# A helical minibinder against a PrcB C-terminal domain-containing protein

The target was a PrcB C-terminal domain-containing protein from Tumebacillus avium, and the sequence used may represent one domain of it. Its site consisted of a helix, the long loop that followed, and a short helical stretch beyond the loop.

Target sequence: MFGDSRGMKVVRRKRFLIVVFLLCATTVSGCSNQGEQVPFEILLNGVDRAVWFQDTADPGALYVPLASKEDLASYVTGIEERQKETPFPPAELKQIEFDQEVGVYLTQGHKGFQEYWVEVERIEKQGQQVSVLANVTQPKGAAADMSSYRVTLLKLKKSDLPHGNVKFVFYDQDGKVLAEKSVTL

Starting minibinder, 65 residues: PSEIEKRFLKLAAKIIELRMDGHMTGGDRMEFQRLVREFRRNPNEENLEKVRRFLERLQARAAAQ

Modelled complex:
């Protein structure tokens, strides 16, 4: 019943086995419901920039895409409107070529302890959404020995992102949404 | 954003670039802040023109250096 047929069945049994093998190979396509990873370049990774936002008002947590110089200007002028003394924008922002690149800026704001920061684990895209998956470090207790303002700044190529109206969603390690913002790419 | 606000942000972006390049004094930064506040309170052509003239003055001084 197993007439296993090494030679004489080569033509017909190989055709059958090849067809079955090919059908099995064609039925296993990748899982497309996962987000596709988006490469990014780190410009700042949890770097203390306290001198930038040291004044009368903590700007608070901020999680934003910067798709243009105008996006950057909107952010900076919003801070200048609220503050007595104008913060100096990070020089690393000059490394973003907004014609071809998008910035991603993350901070928990001004904190009283150095153990506050945000790191990006990965960035994924699916449809018109870009998900920024972050690890957010939080302090123990309320007492603080040293204040900090830690910034993470990345850049992405626009060619790796969806075109049109794109929604950036920032998540922490527990899957909580930190912020959402749409930009046109 | 409104059309007048888009025009404001284009001017502001150029001013911020000049700041990042070291072309603004402390007095310039204070004047820019006043112009931003004035425009935000009253987003009109007159206040936008003040921002445009400020940018032109900065550009002229940067070019003279």
């Amino acid at each position: 019943m197993f007439g296993d047929s090494r030679g004489m069945k080569v033509v017909r049994r190989k055709r059958f086995l090849i067809v079955v093998f090919l059908l099995c190979a064609t039925t296993v396509s990748g899982c497309s419901n996962q987000g596709e990873q988006v490469p990014f370049e780190i410009l700042l990774n949890g770097v203390d920039r306290a001198v930038w936002f040291q004044d009368t008002a903590d700007p608070g947590a901020l999680y934003v895409p910067l798709a243009s110089k105008e996006d950057l200007a909107s952010y900076v002028t919003g801070i200048e409107e609220r503050q007595k003394e104008t913060p100096f924008p990070p020089a690393e922002l000059k490394q973003i070529e907004f014609d071809q690149e998008v910035g991603v800026y993350l901070t928990q704001g001004h904190k009283g302890f150095q153990e506050y920061w945000v790191e990006v684990e990965r960035i994924e895209k699916q449809g018109q959404q870009v998900s920024v998956l972050a690890n957010v470090t939080q302090p123990k207790g309320a007492a603080a020995d040293m204040s900090s303002y830690r910034v993470t700044l990345l850049k992405l190529k626009k060619s790796d992102l969806p075109h049109g109206n794109v929604k950036f969603v920032f998540y922490d390690q527990d899957g909580k949404v930190l912020a959402e913002k749409s930009v046109t790419l | 954003p409104s059309e007048i606000e888009k025009r404001f942000l284009k001017l502001a972006a150029k001013i911020i670039e000049l700041r990042m390049d070291g072309h603004m004094t402390g007095g310039d930064r204070m004047e820019f802040q006043r112009l931003v506040r004035e425009f935000r309170r009253n987003p009109n052509e007159e206040n936008l023109e003040k921002v445009r003239r400020f940018l032109e003055r900065l550009q002229a001084r940067a070019a003279a250096q």

All structures and outcomes here were predicted by computation, and none was measured in an experiment.

In the starting model, binder helix 1 lay along the target helix from K69 to T77, with salt bridges from binder E17, R19 and D21 to target K69, E80 and K94, respectively. Binder helix 2 met target T77 and the loop residues E80, E81 and Q83. At each step, a script made one or more changes to the parent sequence, meaning the best design up to that point. Changes were always made in the binder.

## The surface around target T77

Step 1 was K10N+R37W+R40T. Binder K10 had rested against target E70. R37 had hydrogen-bonded to the target backbone at E81 and Q83, R40 had hydrogen-bonded to target T77, and both arginines had leaned on E81. The variant underperformed the starting design in silico by a wide margin. It could not be placed reliably on the target, perhaps because both arginines were gone, although no single change could be blamed.

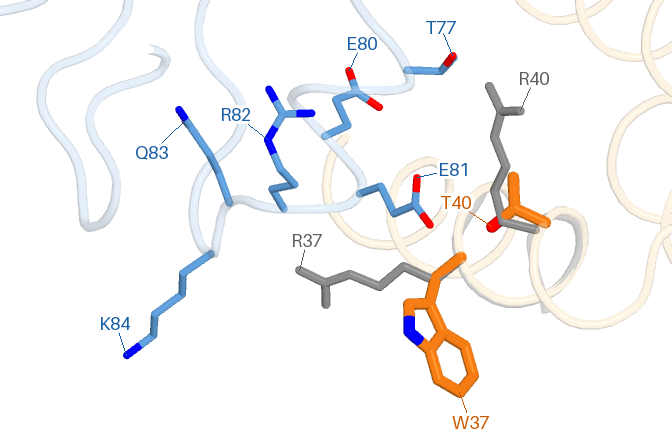
R37W and R40T, overlaid on the starting pose near target T77, E81 and Q83, with old side chains in gray, new ones in orange and target residues in blue. Each close-up shows one of several predicted models, with close polar atoms joined by dashes; the description keeps to bonds found in a majority of the models.

Step 2, V36A, shortened a helix 2 side chain that had touched target T77. It outperformed the starting design in silico and became the parent sequence. A36 still touched T77, but the binder shifted. Binder L9 reached target I79, R37 formed a salt bridge with target E85, and R40 hydrogen-bonded to the backbone of T77. In exchange, binder R19 and Q33 lost their salt bridge and packing, respectively, with target E80, and R37 came off target E81. The smaller side chain probably let the helices settle more favorably around T77.

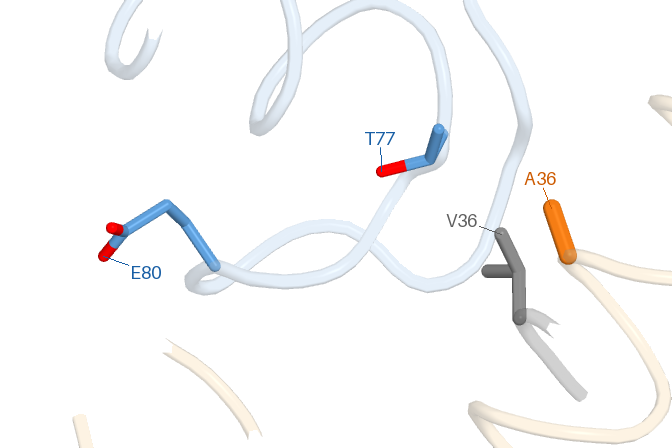
V36A beside target T77 and E80.

Step 3 combined I16L+Q33R+A36V. Binder I16 had contacted target A73 and V76, Q33 had lain against target E85, and A36 against T77. This design underperformed the parent sequence in silico. In a shifted pose, L16 met target L72 and V76, R33 met target E80, K84 and E85, and V36 stayed on T77. The salt bridge from binder R19 to E80 returned, while the L9 contact with I79 and the R37 bridge to E85 disappeared. That partial reversal of step 2 suggested a cost from restoring valine, though the other changes may have contributed.

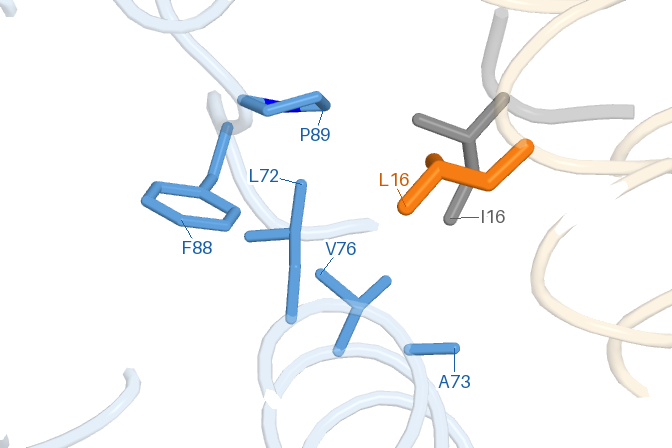
I16L among target L72, A73, V76, F88 and P89.

## Binder helix 1 along the target helix

Step 4 introduced L9M+A12I+D21E. Binder L9 had nestled among target E70, A73, S74 and I79, A12 had only grazed target A73 and T77, and D21 had paired with target K94. In silico, the result underperformed heavily, and no dependable model of the complex emerged. Isoleucine may have crowded the target helix at position 12, but its effect was not separated from the others.

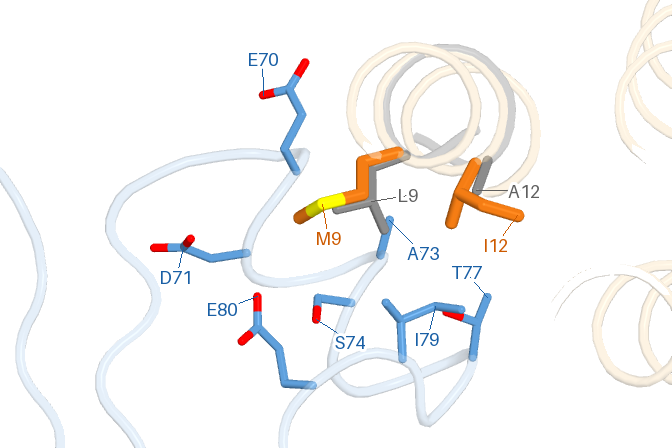
L9M and A12I, overlaid on the parent pose near target E70, A73, S74, T77 and I79.

Step 5, K10E, reversed the charge of the binder residue lying against target E70. The variant underperformed the parent sequence in silico. E10 made only marginal contact with E70, and new contacts from binder M24 and F32 to target F88 did not make up the difference. Repulsion between the two glutamates was a likely cause.

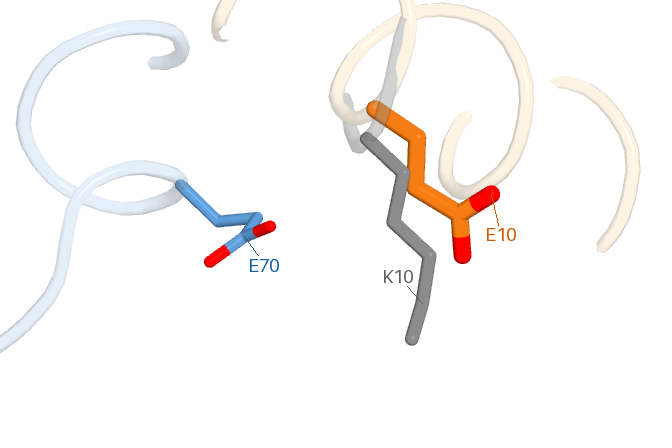
K10E next to target E70.

Step 6 was K10F+E17R+R19Y. Binder K10 had touched target E70, E17 had formed a salt bridge with target K69, and R19 had rested on target F88. The combination greatly underperformed in silico, leaving the binder's position uncertain. Arginine at 17 would have faced a like charge in K69, a plausible penalty that was not tested alone.

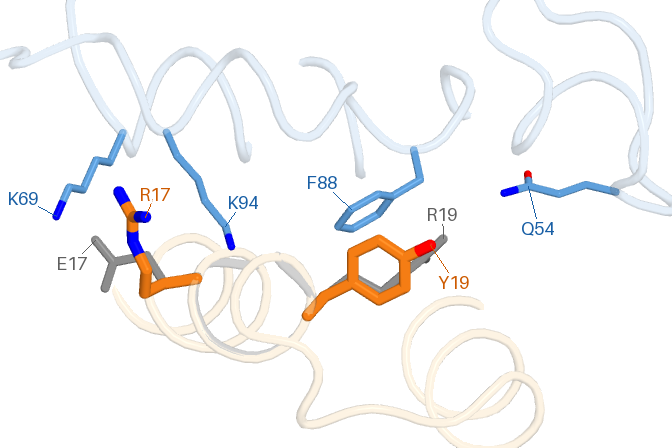
R19Y and E17R, overlaid on the parent pose with target Q54, K69, F88 and K94.

In step 7, F8V+A13I+F32V shrank two aromatic residues and enlarged an alanine. Binder F8 had covered target T77 and I79, A13 had sat against target K69, and F32 had also met T77. This design underperformed by a large margin in silico and gave no trustworthy pose. Lost packing around T77, crowding near K69, or both could have been responsible.

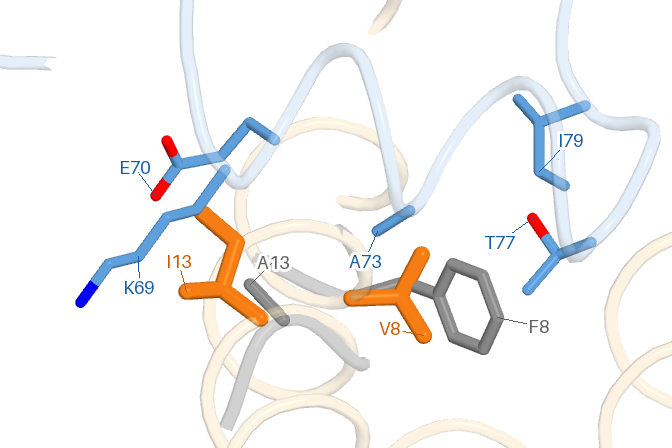
A13I and F8V, overlaid on the parent pose near target K69, A73, T77 and I79.

Step 8, A13G, removed the methyl group that had touched target K69. The variant underperformed the parent sequence severely in silico, with no reliable placement on the target. Glycine offers less packing surface and favors a helix less than alanine does, and either property may have mattered. Together with the less direct evidence from isoleucine in step 7, this suggested that position 13 suited a small, helix-forming residue.

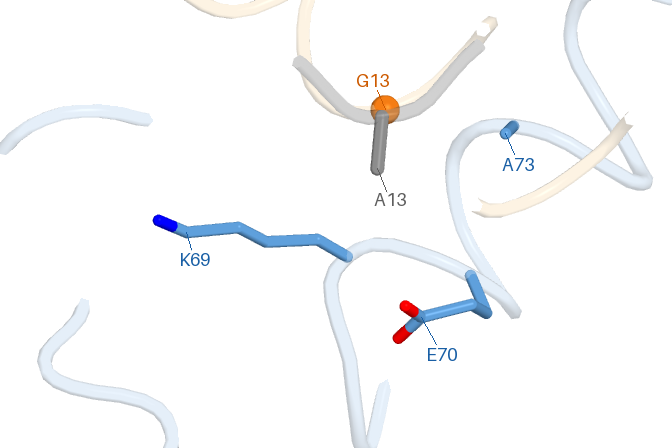
A13G beside target K69, E70 and A73.

## Charged contacts and the packing beside them

Step 9 made F8V+K10R+R40K. Binder F8 had contacted target T77 and I79, and K10 had contacted target E70. R40 had hydrogen-bonded to the T77 backbone while lying against I79. The design strongly underperformed in silico, and its contacts could not be assigned with confidence. Both positive charges had been preserved, so side-chain shape or hydrogen-bond geometry seemed the likelier cause. F8V, shared with step 7, was one suspect.

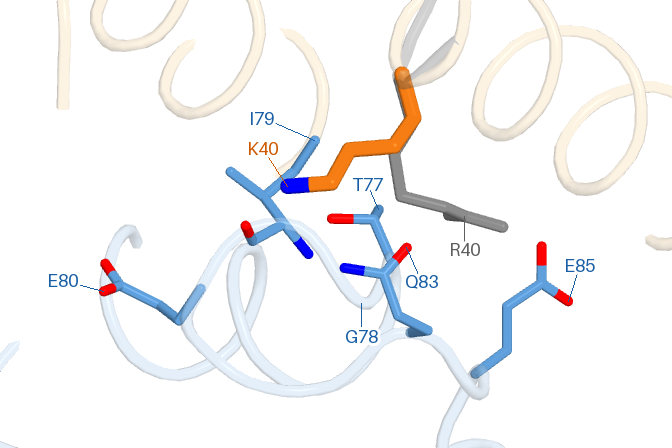
R40K, overlaid on the parent pose near target T77, G78, I79 and E85.

Step 10, D21Q, put a neutral amide in place of the acid that had paired with target K94. In silico it underperformed by a wide margin, and the complex was no longer modelled convincingly. Glutamine can form hydrogen bonds but not a salt bridge, so the charge pair probably supported the predicted binding. Glutamate had been tried here only alongside other changes, in step 4, which left open whether length also mattered.

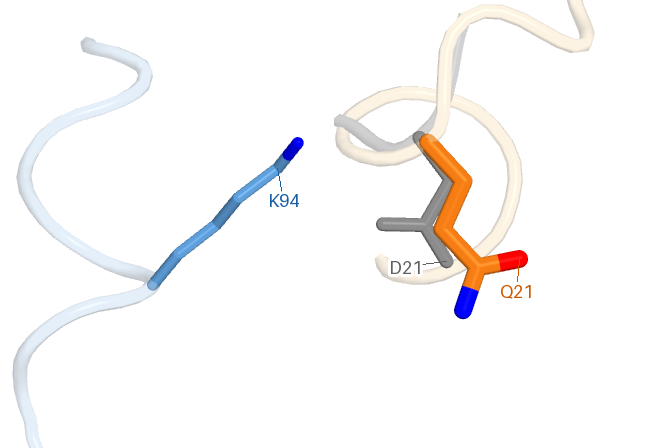
D21Q, overlaid on the parent pose beside target K94.

Step 11 was R19A+M20I+R40E. Binder R19 had touched target F88, M20 had met target K94 through packing and a backbone hydrogen bond, and R40 had engaged target T77 and I79. The variant underperformed sharply in silico, with no dependable pose. Replacing two arginines and adding an acid may have been unfavorable near a target loop that carried E80, E81 and E85.

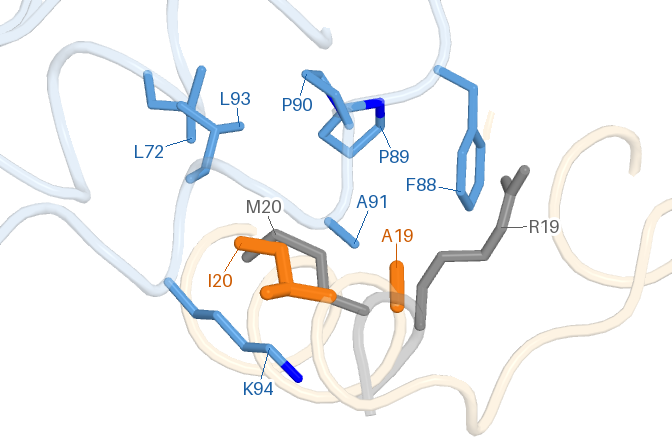
M20I and R19A near target F88, P89, L93 and K94.

Step 12, L9Y, placed an aromatic ring where leucine had fitted among target E70, A73, S74 and I79. It underperformed the parent sequence in silico. Y9 kept the first three partners but lost I79, and the binder moved. Binder I16 gained target L72, while R19 traded its packing on target F88 for a hydrogen bond to that residue's backbone and a salt bridge with target E81. Binder R40 left I79, and R37 lost its bridge to target E85. The larger ring apparently disturbed the arrangement gained in step 2.

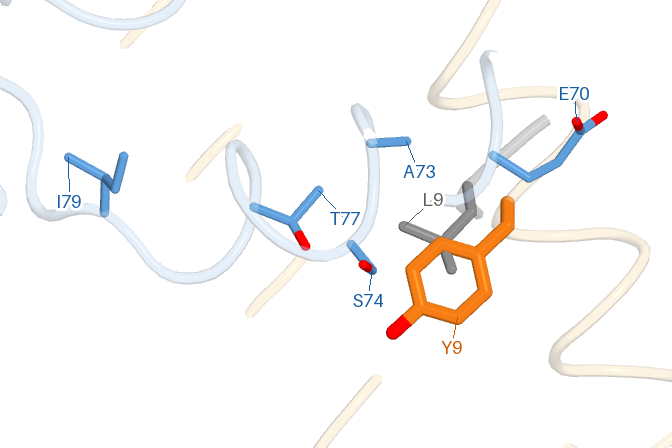
L9Y among target E70, A73, S74, T77 and I79.

Step 13 changed three consecutive residues with F8Y+L9Y+K10F. On the target, F8 had touched T77 and I79, L9 had touched E70, A73, S74 and I79, and K10 had touched E70. The design underperformed greatly in silico and could not be positioned with any certainty. Because the loss exceeded that from L9Y alone, the changes at 8 or 10 probably added a penalty.

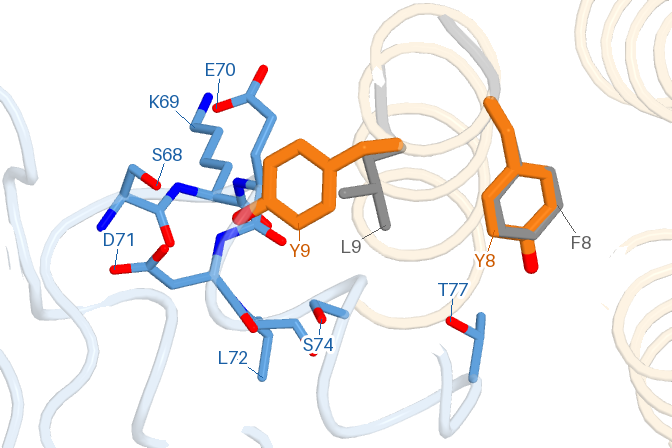
L9Y and F8Y, overlaid on the parent pose near target K69, E70, S74 and T77.

## The target loop and its flanking helices

Step 14 introduced E17I+R19S+R40Q. Binder E17 had paired with target K69, R19 had lain on target F88, and R40 had contacted I79 and the T77 backbone where the target loop began. In silico, this variant heavily underperformed the parent sequence. There was no credible pose to explain the loss, though removing three charged side chains could have weakened several parts of the modelled interface at once.

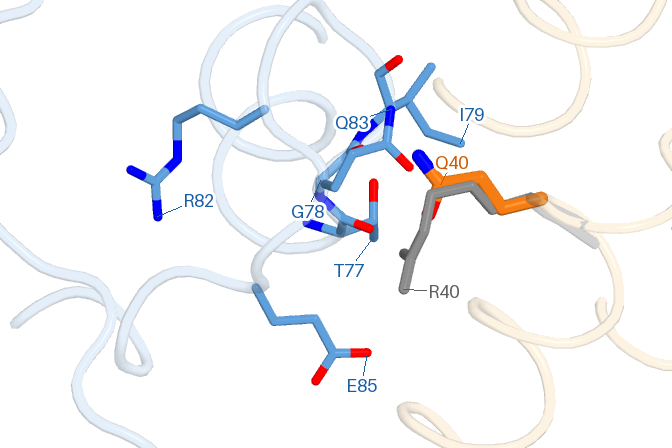
R40Q, overlaid on the parent pose near target T77, I79, R82 and E85.

Step 15 was K10L+A13I+R40G. Binder K10 and A13 had touched target E70 and K69, respectively, and R40 had engaged target T77 and I79. The design underperformed by a large margin in silico, and its placement was unresolved. Glycine removed the side chain at 40 altogether, and isoleucine at 13 may again have been too bulky, but their effects could not be separated.

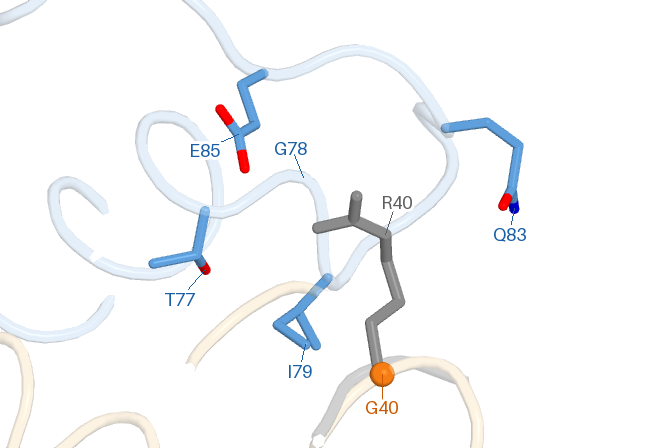
R40G, overlaid on the parent pose near target T77, G78, I79 and E85.

Step 16, R40M, changed only the arginine that had hydrogen-bonded to the target backbone at T77 and leaned on I79. It underperformed severely in silico, without a reliable model of the complex. Methionine is long and flexible but lacks the charged, hydrogen-bonding guanidinium group, so that group was probably important. Every other replacement at 40, including lysine, had also accompanied a large loss, though always in combination.

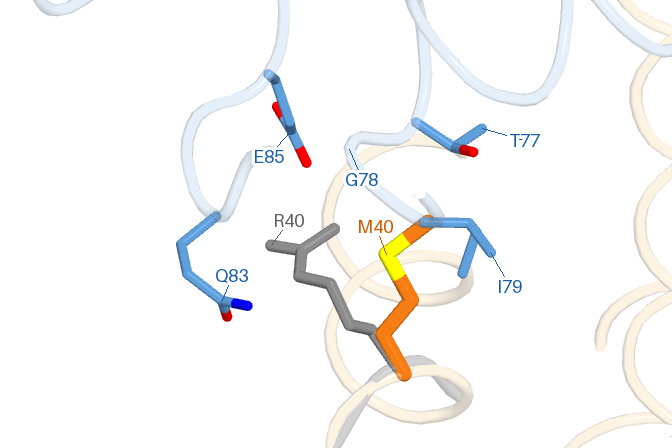
R40M, overlaid on the parent pose near target T77, I79, Q83 and E85.

Step 17 combined I16M+D21Q+F32Y. Binder I16 had contacted target A73 and V76, D21 had paired with target K94, and F32 had touched target T77. The variant strongly underperformed in silico and yielded no interpretable contacts. D21Q alone had been enough for a large loss, so little could be learned about the other two changes.

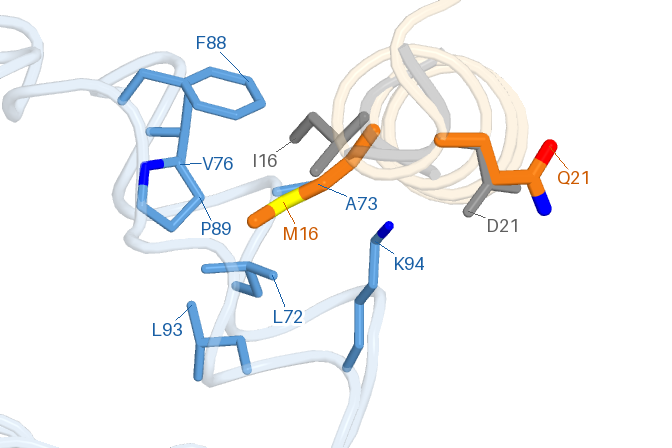
I16M and D21Q, overlaid on the parent pose with target A73, V76, F88 and K94.

Step 18 made M20L+R29W+Q33F. Binder M20 had met target K94 through packing and a backbone hydrogen bond, R29 had only brushed target Q54, and Q33 had rested on target E85. This design outperformed the parent sequence in silico by a wide margin, and all three changes were kept.

L20 lay against target P89 and K94, without the earlier hydrogen bond. W29 contacted target V76, F88 and P89 and hydrogen-bonded to the backbone of P87, while F33 met target V76, E85 and P87. Aromatic rings pack well against proline, valine and other aromatic rings, so the gain probably came from covering a largely nonpolar patch between the target's helix and loop. None of the three changes was tested alone, so the credit belonged to the set.

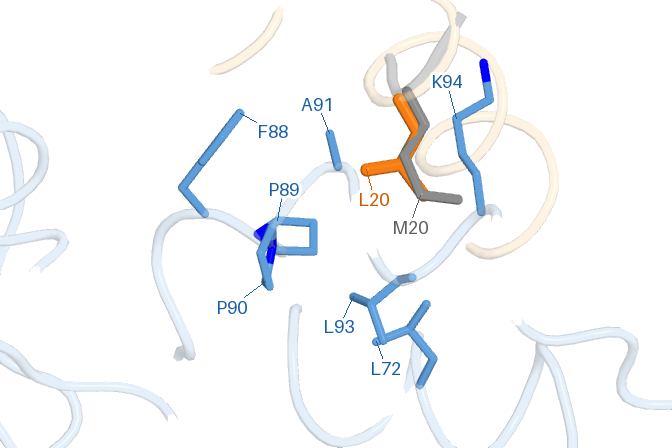
M20L near target F88, P89, L93 and K94.

## The interface as a whole

The best design overall carried M20L+R29W+Q33F+V36A. It far outperformed the starting design in silico, and its interface was predicted with confidence.

Final sequence: PSEIEKRFLKLAAKIIELRLDGHMTGGDWMEFFRLAREFRRNPNEENLEKVRRFLERLQARAAAQ

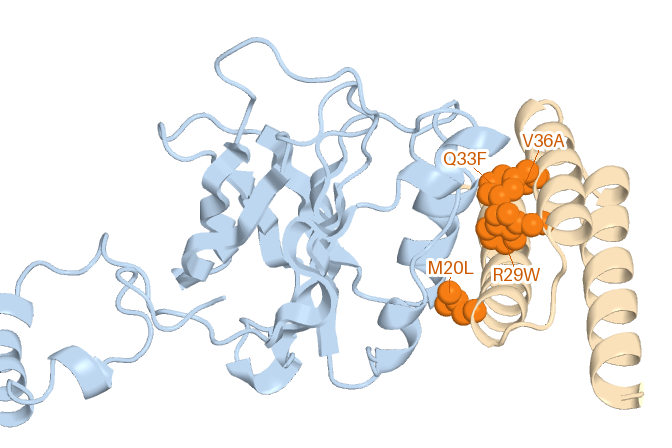
The final complex, with the target in pale blue, the binder in pale orange and the side chains changed by M20L+R29W+Q33F+V36A as orange spheres.

Along the target helix, the predictions favored close, nonpolar packing. Binder F8, L9, I16 and F32 covered the surface formed by target A73, V76, T77 and the adjoining I79. Single changes supported leucine over tyrosine at 9, alanine over glycine at 13, and alanine over valine at 36. Toward target V76, P87, F88 and P89, the predictions favored large aromatic residues at binder positions 29 and 33 together with leucine at 20.

Among the polar contacts, the clearest predicted preferences were for aspartate at 21, opposite target K94, and arginine at 40. In the final model, that arginine hydrogen-bonded to the target backbone at T77 and R82 and joined binder R37 in pairing with target E85. Lysine was favored over glutamate at 10, beside target E70. Binder E17 complemented target K69, although it was never changed alone.

The predictions argued against neutralizing positions 21 or 40, placing an acid at 10, or using glycine at 13. Added bulk was disfavored at 9 and 36 and possibly at 13. It was favored where new rings could reach the nonpolar surface of the target's loop.